Substitutions in an antibody Fv against Legionella FlgN

The target is the flagellar protein FlgN from Legionella: MAKNNTWYGLNLLPIYVEIVESQLEAAHAQLEKLQAAESQIEGIDPRTLMRLNKLYSSQKMDNWVFFDQCKQWRNSNPNTEQLRLIAYVEKNAAQLDLISRQILVLIESLQQKRRQEMADTGFDWLLKTFSGKSR

The starting Fv, numbered sequentially along each chain: VH: QVQLQQSGAELMKPGASVKISCKATGYDFTDSFMEWVKQRPGHGLEWIGEIYVEEGKTNYNEKFKGKATFTADTSSNTAYMQLSSLTSEDSAVYYCARGIVELLLRFEYWGQGTSVTVSS VL: DIKMTQSPSSMYASLGERVTITCKASQDRKIYVSWFQQKPGKSPKTLIYRTSKLADGVPSRFSGSGSGQDYSLTISSLEYEDMGIYYCLQDLRSPLTFGSGTKLEIK

Every verdict on binding here, like every structure, is computed rather than measured.

Could VH Leu104 to Met, at a CDR-H3 residue resting against the target's Arg84, Leu85 and Tyr88, cost the binder some of its grip? Yes, the predicted grip loosens, and the starting design remains the incumbent, the best so far. The variant has no reliable pose to inspect, but flexible methionine may fit this helical surface less snugly than branched leucine.

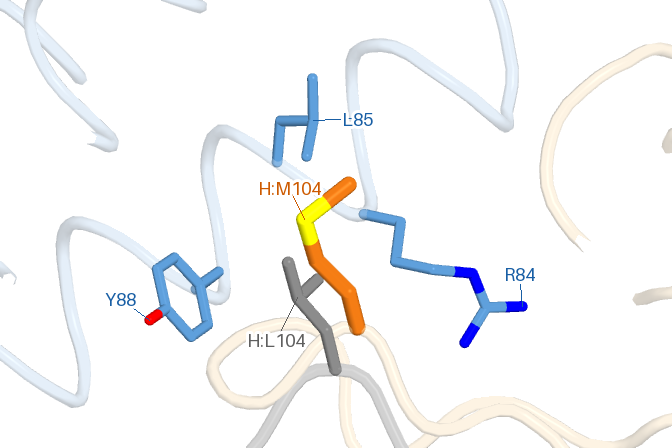
VH Leu104 to Met is overlaid on the earlier pose, with the old side chain gray, the new one orange and target Arg84, Leu85 and Tyr88 blue. In every panel, a dashed line is a polar contact in that particular model; the description keeps to bonds found in a majority of the models.

Is VH Val101 to Gln tolerated without loss of affinity, given that the valine packs against target Ala87, Tyr88 and Lys91? No, predicted affinity falls, and valine stays. The variant's placement is uncertain, though a polar amide plausibly suits this largely nonpolar patch less well.

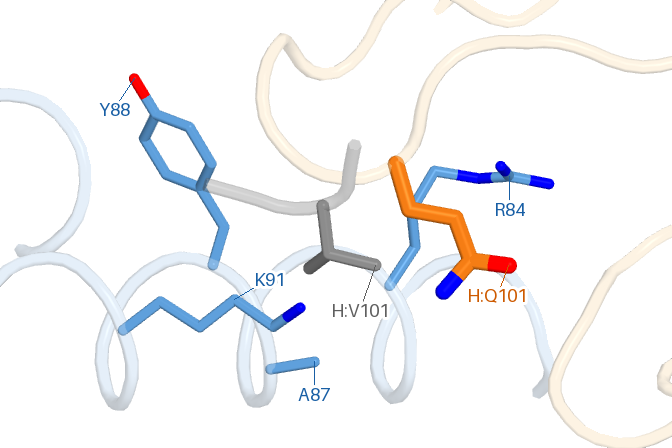
VH Val101 to Gln is shown with target Arg84, Ala87, Tyr88 and Lys91.

Does VH Arg106 to Glu improve binding, where the arginine lies against the target's similarly charged Arg84? Yes, predicted binding improves, and this variant becomes the incumbent. Glu106 keeps the packing and forms a salt bridge with that target arginine, so relief of charge repulsion is the likely reason. Elsewhere, VL Ser94 gains packing against target Glu81, while VH Lys57 loses target Asn79 and VH Val101 loses target Tyr88.

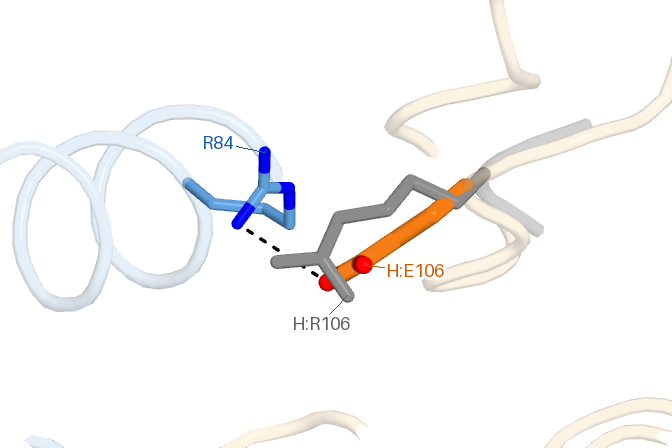
VH Arg106 to Glu is shown beside target Arg84.

VH Glu35, in CDR-H1, also forms a salt bridge with target Arg84. Could Glu35 to Ala weaken the binder's hold? Yes, the predicted hold is far weaker, and the variant is dropped. No dependable pose emerges. Alanine cannot pair with a charge, and its small size may also leave a gap within the binding site.

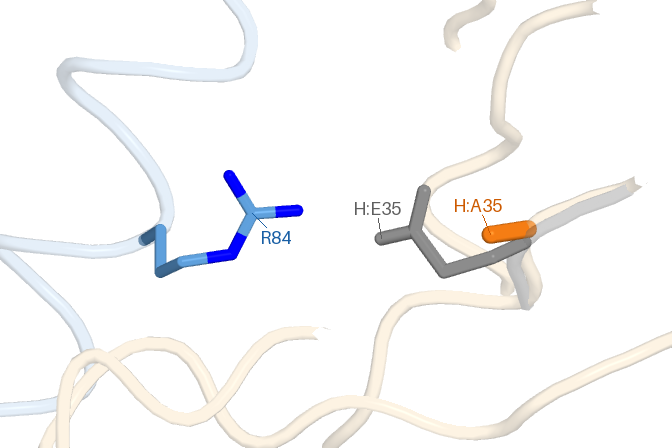
VH Glu35 to Ala is overlaid on the earlier pose near target Arg84.

VH Phe33 packs against target Thr80, Leu83 and Arg84, VH Tyr52 meets target Leu83, and VH Leu103 grazes target Tyr88. Are Phe33 to Arg, Tyr52 to Glu and Leu103 to Pro tolerated together? No, much of the predicted affinity is lost, and the incumbent stands. The binder cannot be placed reliably. Trading aromatic rings for charges beside a target leucine probably hurts, but the blame cannot be divided among the three.

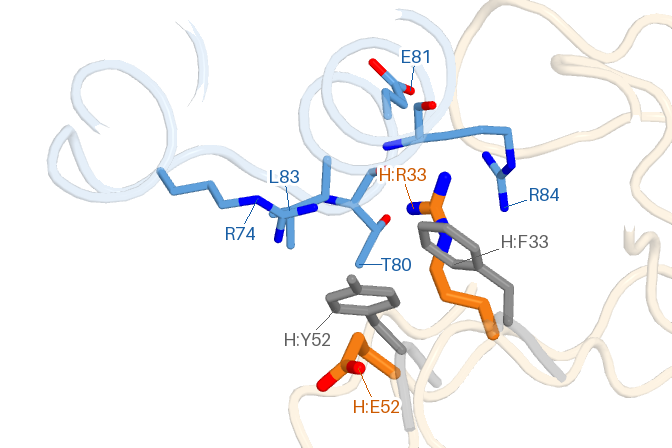
VH Phe33 to Arg and Tyr52 to Glu are overlaid on the earlier pose with target Arg74, Thr80, Leu83 and Arg84.

Does VH Leu104 to Ala, at the contact with target Arg84, Leu85 and Tyr88, improve binding? No, predicted binding is far worse, and leucine stays. There is no trustworthy pose, but a lone methyl group is presumably too small to span those residues.

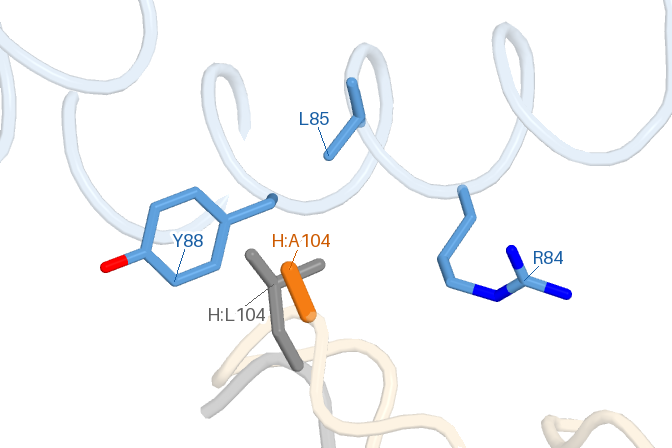
VH Leu104 to Ala is shown with target Arg84, Leu85 and Tyr88.

In CDR-H3, VH Val101 now touches target Ala87 and Lys91, VH Leu104 covers target Arg84, Leu85 and Tyr88, and VH Glu106 pairs with target Arg84. Could Val101 to Ile, Leu104 to Phe and Glu106 to Phe together cost some grip? No, the predicted grip tightens, and all three pass into the new incumbent.

Each new side chain packs against the same target residues as before, although the salt bridge from VH position 106 is gone. VH Tyr52 gains packing against target Arg74, VL Asp91 gains a backbone hydrogen bond with target Arg84, and VL Ser94 loses its packing against target Glu81. Larger nonpolar side chains may bury the helix more fully, though none can be credited alone.

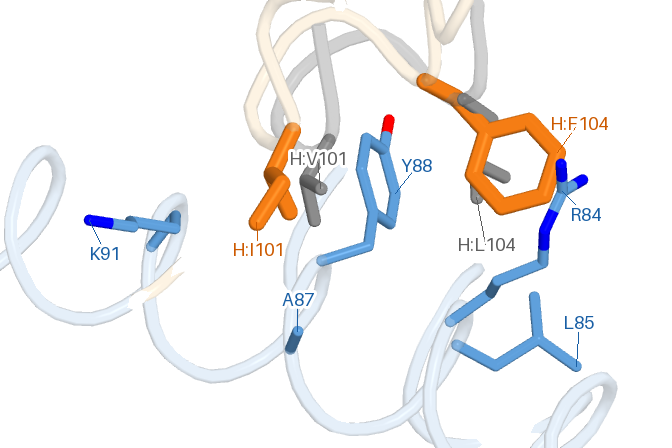
VH Leu104 to Phe and Val101 to Ile are shown with target Arg84, Leu85, Ala87, Tyr88 and Lys91.

Is VH Phe106 to Ser tolerated, where the ring leans on target Arg84? No, predicted affinity drops, and phenylalanine is kept. Serine hardly reaches the arginine, and the contacts just gained by VH Tyr52 and VL Asp91 disappear. This suggests that the ring supplies useful packing and may help position the target's side chain.

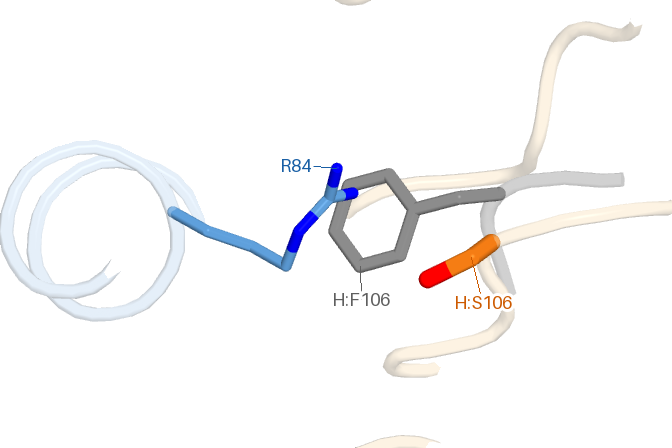
VH Phe106 to Ser is shown beside target Arg84.

Does VH Phe33 to Ile, at a residue lying against target Leu83 and Arg84, improve binding? No, computed binding is much worse, and the incumbent is unchanged. No convincing pose is found. Since isoleucine is also hydrophobic, the ring's flat shape or reach probably matters.

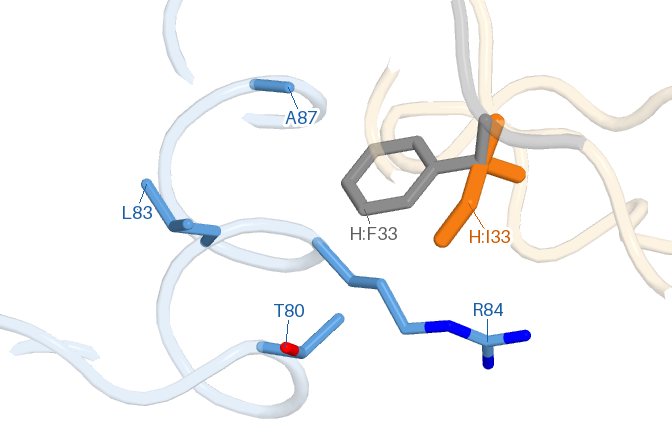
VH Phe33 to Ile is overlaid on the earlier pose with target Thr80, Leu83, Arg84 and Ala87.

VH Glu50 touches target Thr80 and forms a salt bridge with target Arg84. VH Lys57 hydrogen-bonds to the backbone of target Pro78 and rests on target Leu83, while VL Arg50 pairs with target Glu21 and hydrogen-bonds to target Tyr88. Could VH Glu50 to Asp, VH Lys57 to Val and VL Arg50 to Tyr loosen the grip? Yes, the predicted grip loosens sharply, and none is kept. The pose is uncertain, but lost reach or charge at any of these polar contacts could be responsible.

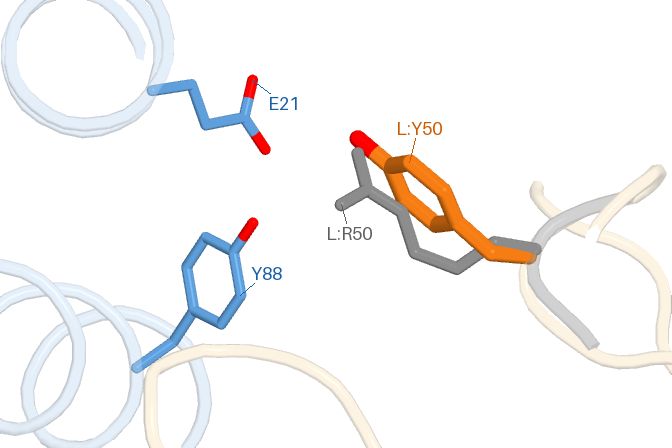
VL Arg50 to Tyr is overlaid on the earlier pose with target Glu21 and Tyr88.

Is VH Asn59 to Gly tolerated, at a CDR-H2 residue that sits against target Thr80? Yes, predicted affinity even improves, making this the incumbent. Glycine only brushes the threonine. Meanwhile, target Arg84 changes partners: it gains a backbone hydrogen bond with VL Leu92 and a hydrogen bond with VL Ser94, and loses its links to VH Glu35 and VL Asp91. Removing the side chain may let the target settle differently against CDR-L3, though this exchange of contacts does not clearly explain the gain.

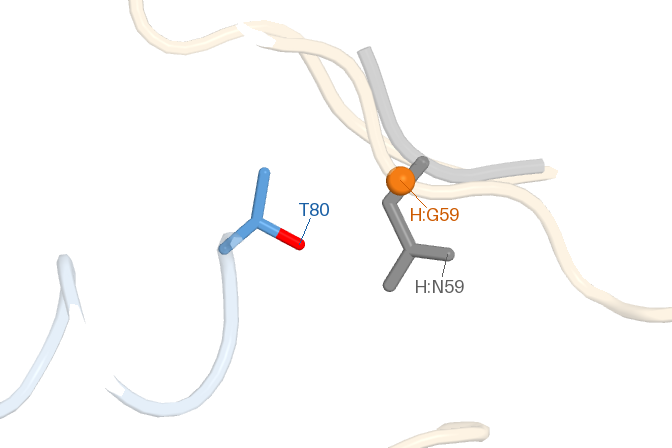
VH Asn59 to Gly is shown beside target Thr80.

Does VL Asp91 to Leu improve binding, now that the aspartate only skims target Arg84? No, predicted binding is far worse, and aspartate stays. The variant has no reliable pose, and so faint a contact does not explain the loss. The negative charge may complement the arginine from a distance, or the side chain may support the loop.

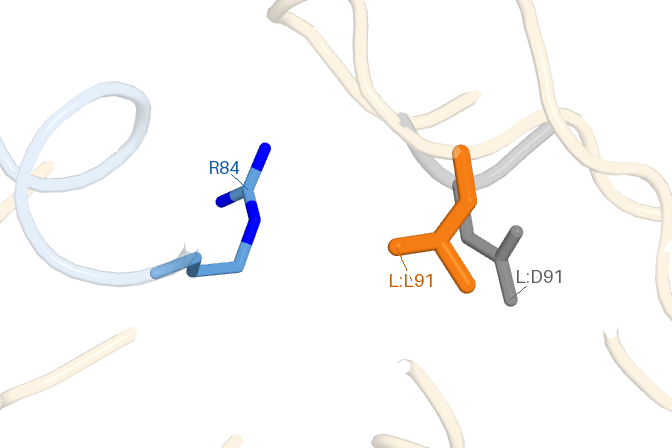
VL Asp91 to Leu is overlaid on the earlier pose near target Arg84.

VH Tyr52 hydrogen-bonds to target Arg74 and packs against it and target Leu83, VH Gly59 brushes target Thr80, and VL Arg50 holds target Glu21 and Tyr88. Could VH Tyr52 to His, VH Gly59 to Leu and VL Arg50 to Thr cost some grip? Yes, the modelled grip is far looser, and the incumbent stays. With no settled pose, a smaller ring, crowding by leucine and a lost salt bridge all remain possible causes.

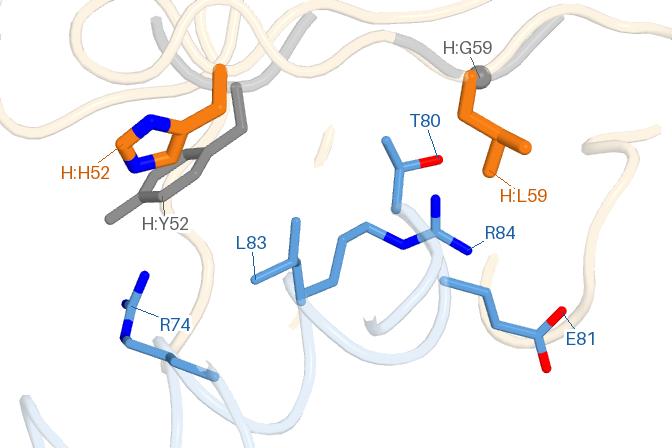
VH Tyr52 to His and Gly59 to Leu are overlaid on the earlier pose with target Arg74, Thr80, Glu81 and Leu83.

Is VH Glu50 to Leu tolerated, where the glutamate makes a hydrogen bond to target Thr80 and a salt bridge to target Arg84? No, predicted affinity falls steeply, and glutamate is retained. The complex cannot be modelled with confidence, probably because leucine can make neither polar interaction.

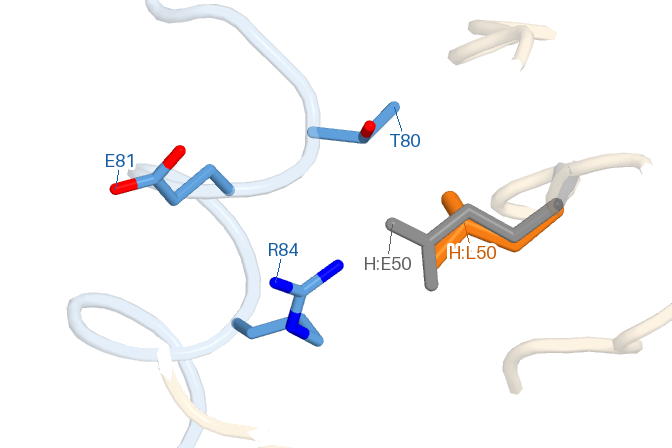
VH Glu50 to Leu is overlaid on the earlier pose with target Thr80, Glu81 and Arg84.

Does VH Ile101 to Arg, at the contact with target Ala87 and Lys91, improve binding? No, predicted binding is much worse, and isoleucine stays. No clear pose emerges. Arginine would bring positive charge beside the target's lysine, and together with the glutamine result this suggests a preference for nonpolar side chains.

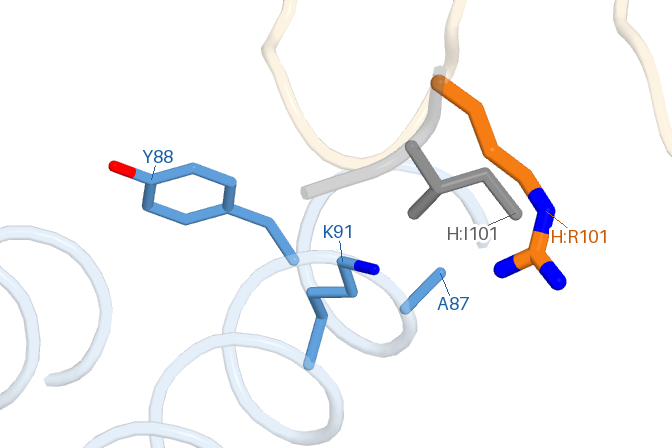
VH Ile101 to Arg is shown with target Ala87, Tyr88 and Lys91.

Could VH Leu103 to Pro on its own, at a residue that grazes target Tyr88, cost some grip? Yes, the predicted grip loosens greatly, and leucine is kept. Proline makes no consistent contact with the target. VH Ile101 and Glu102 gain packing against target Tyr88, but the backbone hydrogen bonds from VH Glu102 to target Asn92 and from VL Leu92 to target Arg84 vanish, as does VH Tyr52's packing against target Arg74. Proline's constrained backbone probably reshapes CDR-H3.

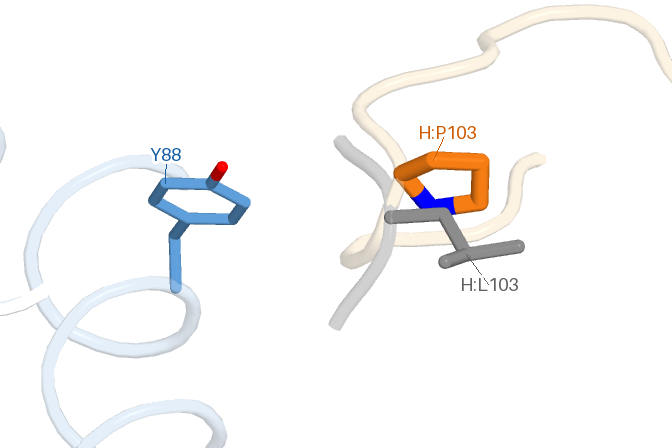
VH Leu103 to Pro is shown beside target Tyr88.

The best design overall carries VH Asn59 to Gly, Val101 to Ile, Leu104 to Phe and Arg106 to Phe. It is predicted to bind far better than the starting Fv, with moderate confidence in the modelled interface.

Its sequence is: VH: QVQLQQSGAELMKPGASVKISCKATGYDFTDSFMEWVKQRPGHGLEWIGEIYVEEGKTGYNEKFKGKATFTADTSSNTAYMQLSSLTSEDSAVYYCARGIIELFLFFEYWGQGTSVTVSS VL: DIKMTQSPSSMYASLGERVTITCKASQDRKIYVSWFQQKPGKSPKTLIYRTSKLADGVPSRFSGSGSGQDYSLTISSLEYEDMGIYYCLQDLRSPLTFGSGTKLEIK

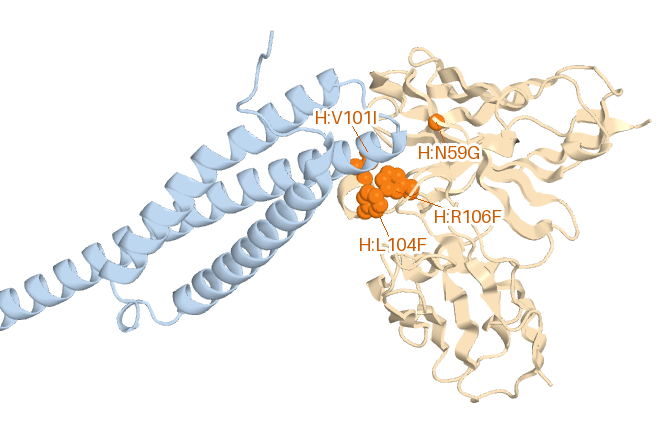
The whole final complex has the target pale blue, the binder pale orange and the side chains that differ from the start as orange spheres.

What does FlgN want from a binder? The predictions favor surrounding target Arg84 with an acid at VH Glu50, aromatic rings at VH Phe33 and Phe106, and hydrogen bonds from VL Leu92 and Ser94. Along the same helix they favor a branched nonpolar residue at VH 101 and a bulky hydrophobic one at VH 104, with glycine at VH 59 near target Thr80. VH Tyr52, VH Lys57 and VL Arg50 supply further contacts that seem worth keeping, although they are only varied in combinations.

The predictions argue against positive charge at VH 101 or 106, small side chains at VH 104 or 106, and proline at VH 103. They also discourage removing the acids at VH Glu35 and VL Asp91, even though neither makes a prominent contact in the final model.